The target was a stress-response A/B barrel domain-containing protein from Agaricomycetes.

Target sequence: MSTTSADPAISRFLGFKFKEGTTDEQKANAVKGLFKLYEDLARYVNQGPVGGKSLAQGPSRRFDYMFTVEFKNAAARDAFSASPEHEGGKTRLAPIVEDVLAYDYVKEEYGF

Starting nanobody, numbered sequentially along the chain: EVQLVESGGGLVQAGGSLRLSCVASGITDDDFVGAWYRQPPGNERDWVATINKSGTDYADSVKGRFTVSRDNAKNTLYLQMNSLEPEDTATYYCWDNKNKIWGQGTLVTVSS

In silico complex, binder last:
Amino acid sequence: MSTTSADPAISRFLGFKFKEGTTDEQKANAVKGLFKLYEDLARYVNQGPVGGKSLAQGPSRRFDYMFTVEFKNAAARDAFSASPEHEGGKTRLAPIVEDVLAYDYVKEEYGF
Amino acid sequence: EVQLVESGGGLVQAGGSLRLSCVASGITDDDFVGAWYRQPPGNERDWVATINKSGTDYADSVKGRFTVSRDNAKNTLYLQMNSLEPEDTATYYCWDNKNKIWGQGTLVTVSS
Repeated sequence: MSTTSADPAISRFLGFKFKEGTTDEQKANAVKGLFKLYEDLARYVNQGPVGGKSLAQGPSRRFDYMFTVEFKNAAARDAFSASPEHEGGKTRLAPIVEDVLAYDYVKEEYGF
Repeated sequence: EVQLVESGGGLVQAGGSLRLSCVASGITDDDFVGAWYRQPPGNERDWVATINKSGTDYADSVKGRFTVSRDNAKNTLYLQMNSLEPEDTATYYCWDNKNKIWGQGTLVTVSS
């Protein structure tokens, strides 16, 4: 019934909504910056970012780009968030980003 | 006003040791995240070591030679550097995540 990992990897679902008027070049540069951030902090990361531009249409479209990442464990996720590289990334995105979604979870296996 | 002050840098021969200190307000509890970075002459600032509630972590180039520690009573972060090599020559900076600040740096020069 119960299965637990003492130190499980942490998955993150990440979404970005850009402010109205943000150019395609600005969005591309923001995505490039995101990849650079994860490269610089690769020591904390098992996988990602993997993702791209949203295919959502109509009123259900809330975010422009979506990515998944996996951190090595909770300590790695916390150290990633506490880094000067992460702080610099937030500062660079602030002028063009309207909203950010970040949900963390532990992958579960369902016996179906 | 919060400031970080690094000290302990200097000139040392290869194979020698130095202990760097970083004094800051706000390093007072088990949740704090502190880190050491270094900037070799003409290069970007590189990660060296991190300490947080989950433990310590080190760049591959310094593992086994450097030890990061803290003394919360003195609000001080330390970096013990042993078996120093000429490629360890750099200005060493501390980072305090609570206050989102860098210190001014302390120069370490390792001669052959």

Every structure and effect reported here was computed rather than measured.

## Trial 1

The predicted effect of V33L, S54L, D57G and N97R on binding was strongly negative relative to the template (the best design so far, initially the starting nanobody). Binder V33 in CDR1 and N97 in CDR3 had rested against target A82, while S54 and D57 in CDR2 had grazed target A75 and Y44. The variant could not be placed reliably, and no single mutation could be blamed.

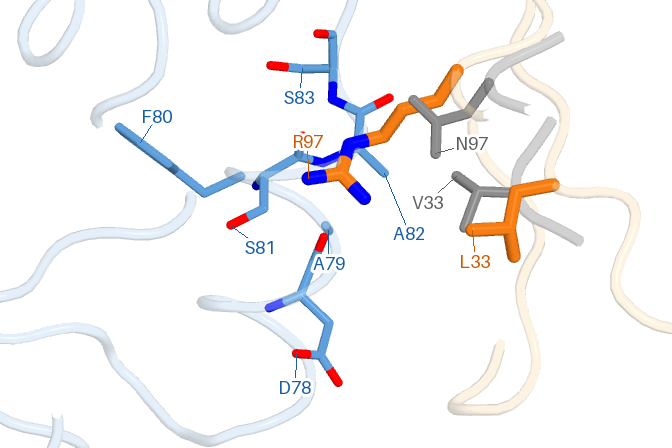
N97R and V33L overlaid on the template's pose near target A82, with old side chains in gray, new ones in orange and target residues in blue. Dashes in these pictures mark polar contacts in a single prediction; some don't hold up in repeat predictions, and the text doesn't count them.

## Trial 2

Judged against the template, the G34M variant's predicted hold on the target was looser. Binder G34 in CDR1 had made no consistent contact, and the variant's placement was uncertain, so contacts did not explain the loss.

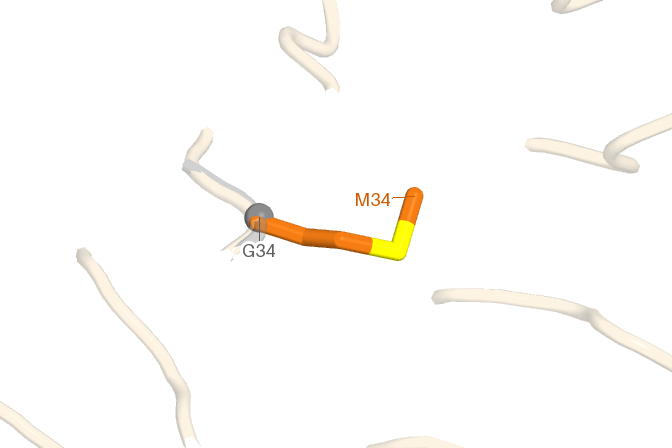
G34M, with no target residue close enough to be drawn.

## Trial 3

N52T loosened the modelled hold on the target. Binder N52 in CDR2 had brushed target A75 and A79, whereas T52 lay against target E87 in a different binding pose. The asparagine may have helped settle the original orientation in this design.

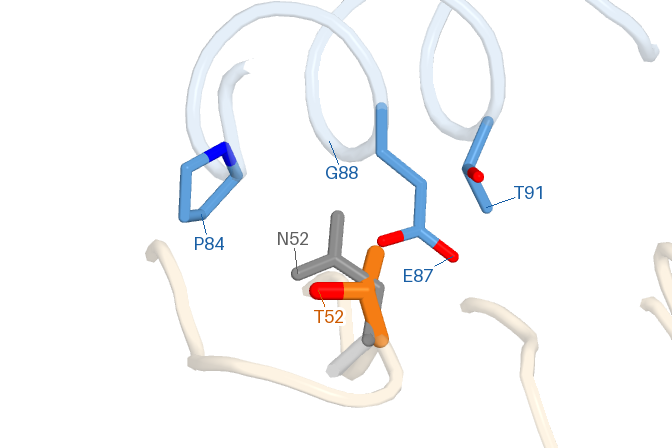
N52T near target P84 and E87, with the old binder overlaid on the new pose.

## Trial 4

N52R made predicted binding much weaker. The light contacts of binder N52 with target A75 and A79 gave way to an unreliable model. A long, charged arginine may have been hard to accommodate beside these small, nonpolar residues.

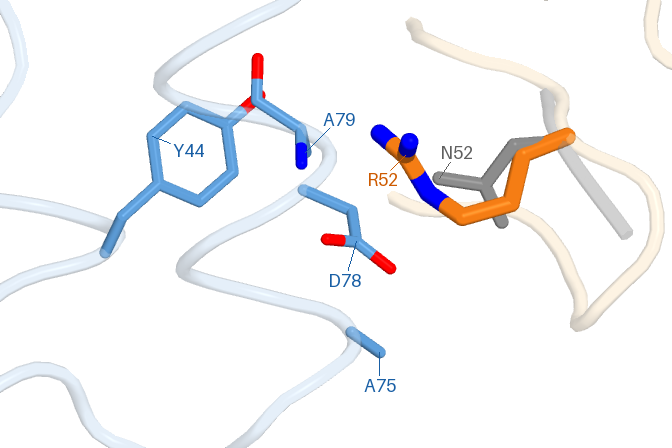
N52R overlaid on the template's pose near target A75, D78 and A79.

## Trial 5

The N97S variant was predicted to be a stronger binder than the template. Serine kept the CDR3 contact with target A82. Elsewhere, binder V33 gained packing against target A79, and binder T50 formed a hydrogen bond to target Y44. The smaller side chain may have let the nanobody sit closer to the helical surface. This variant became the template.

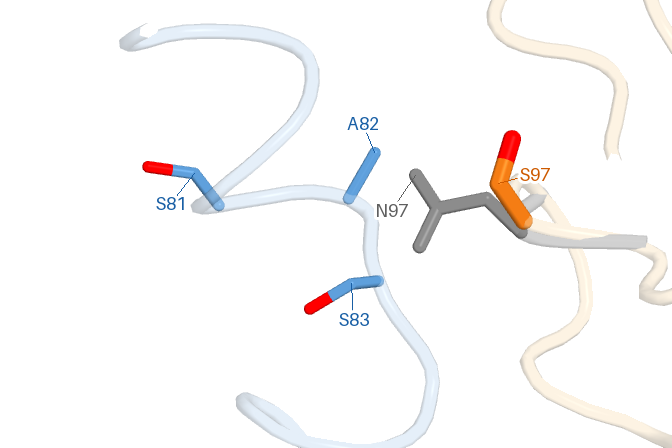
N97S beside target S81, A82 and S83.

## Trial 6

According to the prediction, F32D, G34M, N52T and S54Y together made the binder better at holding the target. Binder S54 had only grazed target A75, but Y54 packed against target A74, A75 and D78 and hydrogen-bonded to D78. Binder T52 lightly touched target A79, positions 32 and 34 still made no consistent contact, and the two contacts gained in trial 5 disappeared.

The tyrosine was a plausible source of the gain, since its ring can cover alanines and its hydroxyl can pair with a carboxylate, but it was not tested alone. All four mutations entered the template, including G34M and N52T, which had each been unfavorable in the starting design.

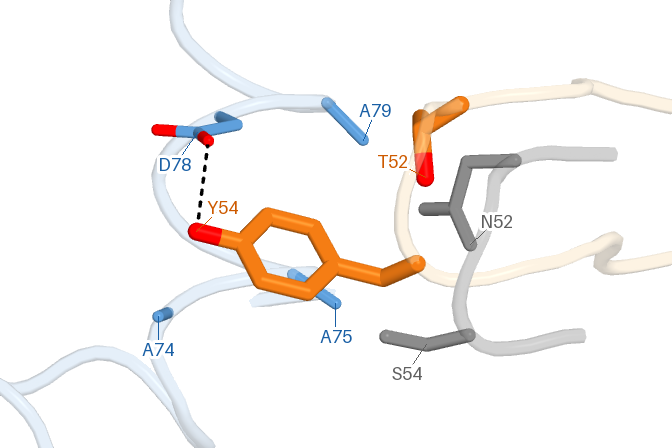
S54Y and N52T beside target A74, A75, D78 and A79.

## Trial 7

The combined effect of D29I, D30S, D31N and Y54S on predicted binding was negative. The three CDR1 positions had no stable target contact before or after. Returning binder position 54 to serine reduced its contacts with target A74, A75 and D78 to a light touch on A75. This supported a role for the ring, although removing three negative charges might also have mattered.

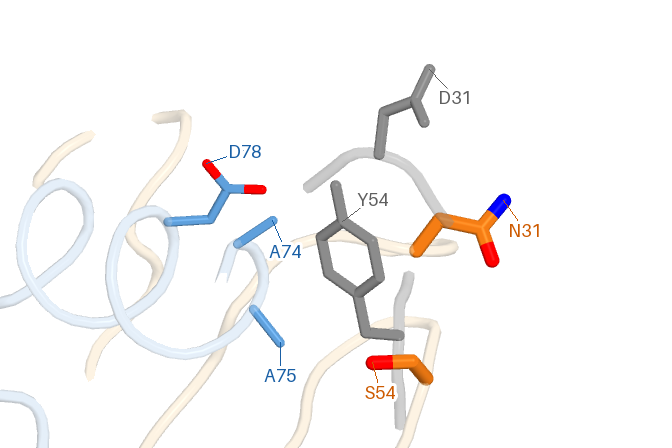
Y54S and D31N, shown with target A74, A75 and D78.

## Trial 8

Compared with the template, the S97T variant had a far looser predicted hold. Binder T97 still packed against target A82 and added a hydrogen bond to its backbone. Binder T50 regained its bond to target Y44, but binder Y54 lost its packing on target D78. The extra methyl group may have shifted the fit at a tight spot, though the contacts did not account for so large a loss.

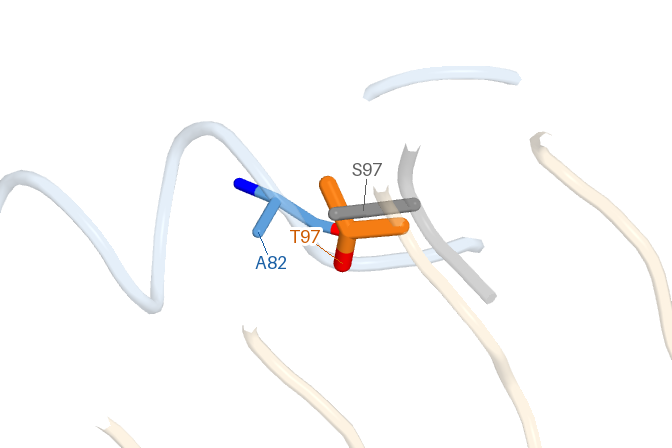
S97T beside target A82.

## Trial 9

With T50F, the computed hold on the target loosened. Binder T50 in CDR2 had skimmed target Y44 and A79, whereas F50 packed against both and against A75. The added contact brought no benefit, possibly because the rigid ring crowded the site.

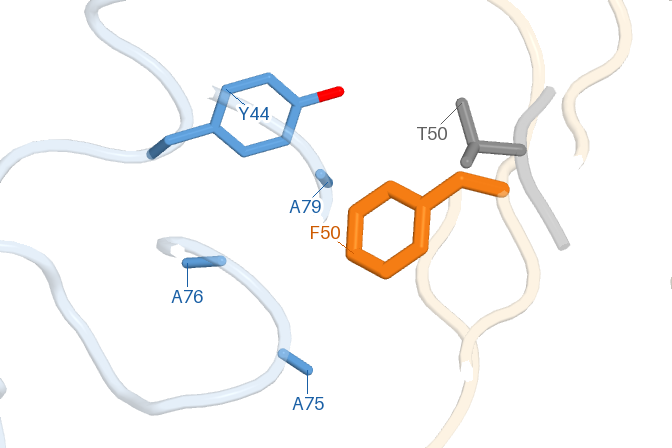
T50F among target Y44, A75, A76 and A79.

## Trial 10

K100N made modelled binding much weaker. Binder position 100 in CDR3 touched target E87 both before and after, so packing did not explain the result. The lost positive charge was a likely cause, since lysine complements glutamate and had formed a salt bridge with E87 in the starting design.

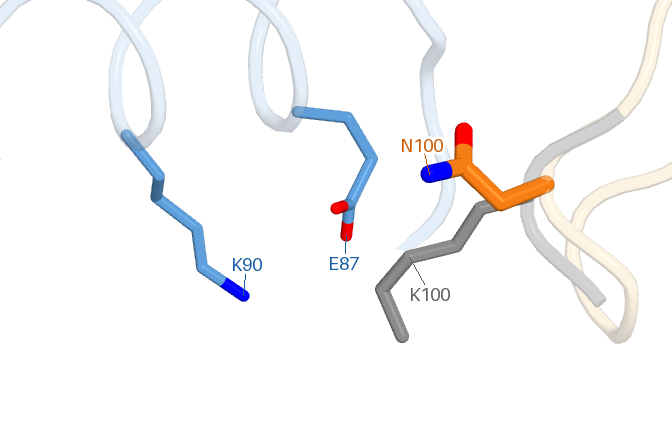
K100N near target E87 and K90.

## Trial 11

Built from the template, the K53W variant was predicted to be much the weaker binder. Binder K53 in CDR2 had just reached target D78, while tryptophan made no consistent contact. The mutation may have cost an attraction to the aspartate while adding bulk that found no partner.

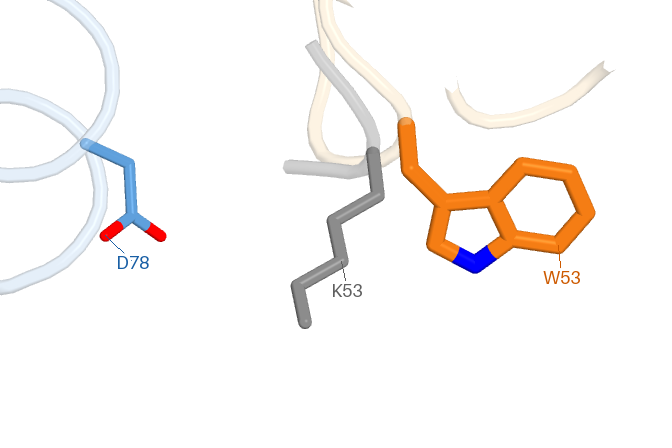
K53W near target D78.

## Trial 12

The prediction indicated that T50S, Y54L, D57S and S97N made the binder far worse at holding the target. No dependable pose emerged. The set removed the binder tyrosine that had hydrogen-bonded to target D78, undid the favorable serine beside target A82, and altered two light contacts with target Y44. These effects could not be separated.

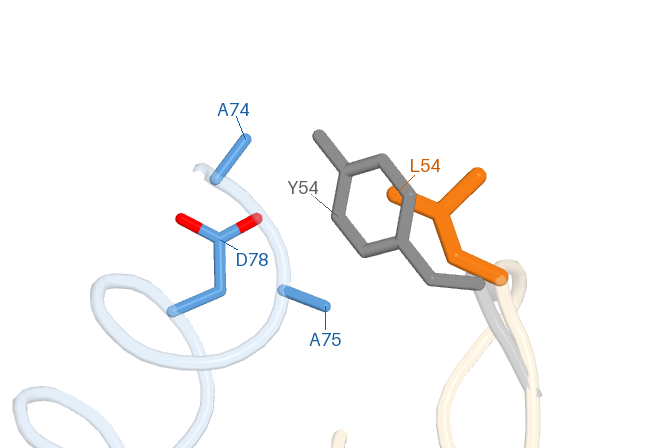
Y54L overlaid on the template's pose near target A74, A75 and D78.

## Trial 13

Together, V33W, T50M, T52I and K100V had a strongly negative effect on predicted binding. In the template, binder V33 had contacted target A82, T50 and T52 had lain near target A79, and K100 had met target E87. The variant could not be positioned with confidence. Added bulk near the alanines and the lost charge were both possible causes.

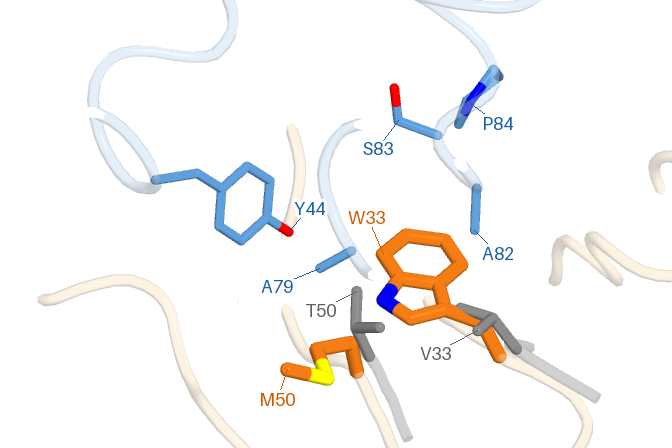
V33W and T50M near target Y44, A79, A82 and P84.

## Trial 14

Relative to the template, the K53Q variant's modelled hold was looser. Binder Q53 kept the marginal contact with target D78 but carried no charge. Both replacements of K53 were thus unfavorable, suggesting that a positive charge near this aspartate was useful even without close packing.

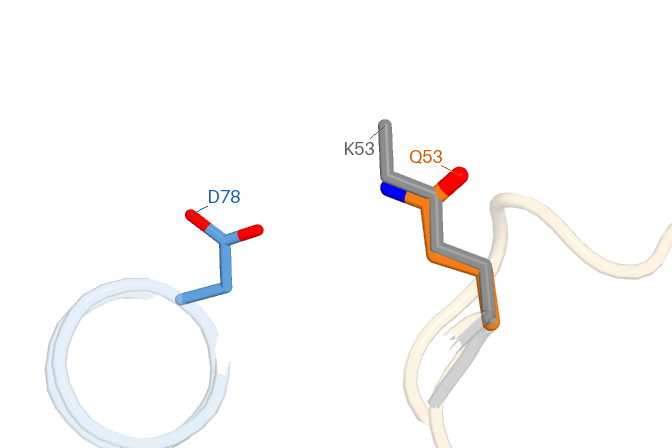
K53Q beside target D78.

## Trial 15

T52I left the predicted hold about the same. Binder T52 had grazed target A79, whereas I52 packed against target A75. Binder Y54 meanwhile lost contact with target A74, so the gain and loss may have cancelled. The template kept threonine.

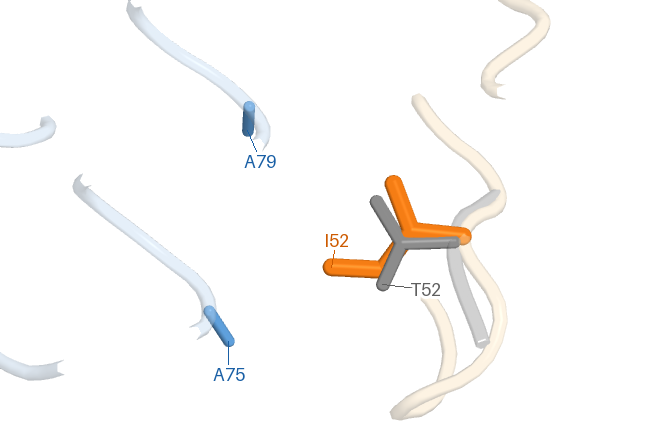
T52I beside target A75 and A79.

## Trial 16

T50G, Y54Q, W95F and K100T made computed binding much weaker, and no reliable complex was obtained. Binder W95 in CDR3 had packed against target S83 and P84 and hydrogen-bonded to the backbone of A82, a bond that a phenylalanine ring cannot donate. Its contribution was not isolated, because the binder residues facing target Y44, D78 and E87 changed too.

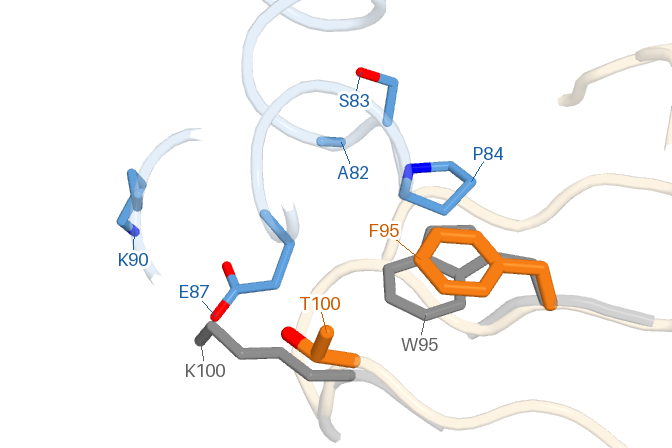
W95F and K100T overlaid on the template's pose near target A82, P84 and E87.

## Trial 17

The Y54W variant was predicted to bind about as well as the template. Binder W54 retained the packing on target A74 and A75 and the hydrogen bond to D78, though not the packing on D78. Either aromatic residue with a hydrogen-bond donor appeared to suit the site. Tyrosine was retained.

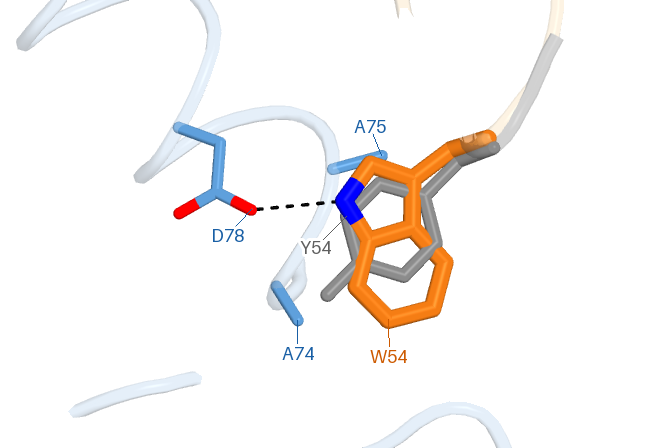
Y54W against target A74, A75 and D78.

## Trial 18

According to the model, D57L made the binder better at holding the target. Binder D57 in CDR2 had scarcely reached target Y44, whereas L57 packed against Y44 and A75. Binder framework residue W47 gained packing and a hydrogen bond with target Y44, and binder T50 settled against target A79. A nonpolar side chain probably matched this tyrosine and alanine patch better than a carboxylate, which is costly to bury. The variant became the template.

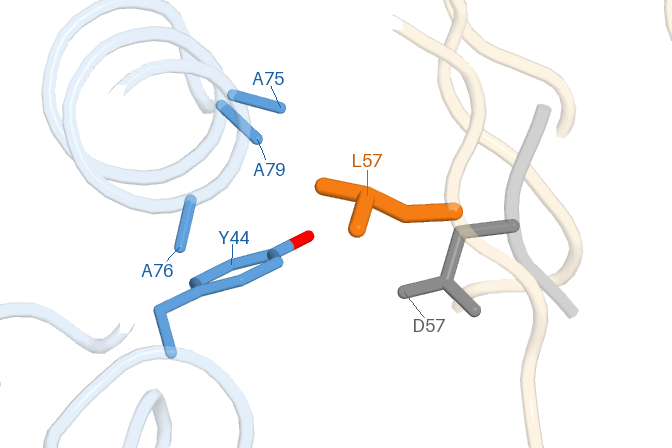
D57L beside target Y44, A75, A76 and A79.

## Trial 19

The predicted effect of T52A on binding was strongly negative. In the updated template, binder T52 had packed against target D78. Alanine made no stable contact, and binder Y54 also lost its packing on D78. Since isoleucine had been tolerated earlier, a branched side chain of moderate size may have supported this part of CDR2.

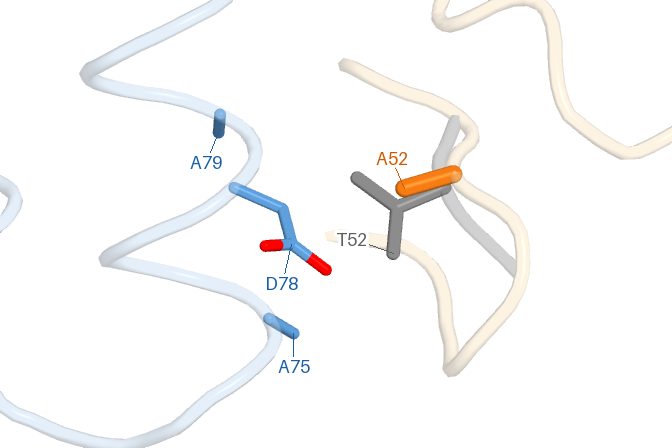
T52A near target A75, D78 and A79.

## Final design and interface requirements

The best design was the trial 18 variant, carrying F32D, G34M, N52T, S54Y, D57L and N97S. It had a confidently modelled interface and was predicted to bind far better than the starting nanobody.

Final sequence: EVQLVESGGGLVQAGGSLRLSCVASGITDDDDVMAWYRQPPGNERDWVATITKYGTLYADSVKGRFTVSRDNAKNTLYLQMNSLEPEDTATYYCWDSKNKIWGQGTLVTVSS

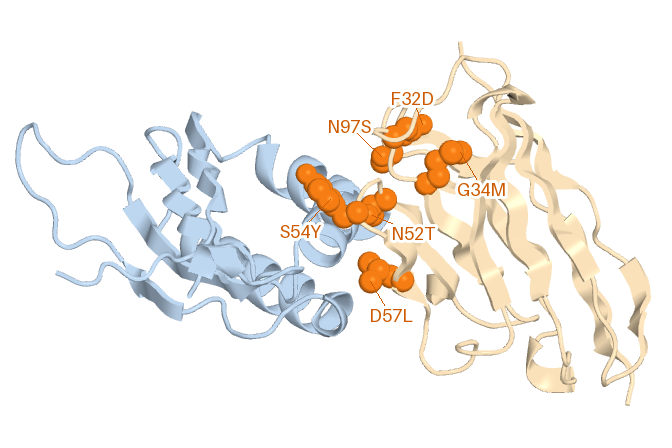
The final complex, with the target in pale blue, the binder in pale orange and side chains that differ from the start as orange spheres.

On this largely helical site, the predictions favored an aromatic hydrogen-bond donor at binder position 54, over target A74, A75 and D78, and a nonpolar leucine at 57, against target Y44 and A75. They also favored a small serine at binder position 97 beside target A82, and lysines at 53 and 100 near target D78 and E87. Threonine suited binder position 50 better than phenylalanine. Threonine or isoleucine served at 52 once the trial 6 mutations were present.

The rest of the modelled interface was inherited from the start. Binder V33 and W95 met target A82, binder Y37, W95 and W102 surrounded target P84, Y37 hydrogen-bonded to target E85, and binder W47 lay against target R43 and Y44. None of these binder residues was mutated alone, so their individual importance remained untested.

The predictions argued against replacing either lysine with an uncharged residue, enlarging binder positions 50 or 97, and placing arginine or alanine at 52. Added contacts were not enough in themselves, and the predictions favored side chains whose size and charge matched the patch they faced.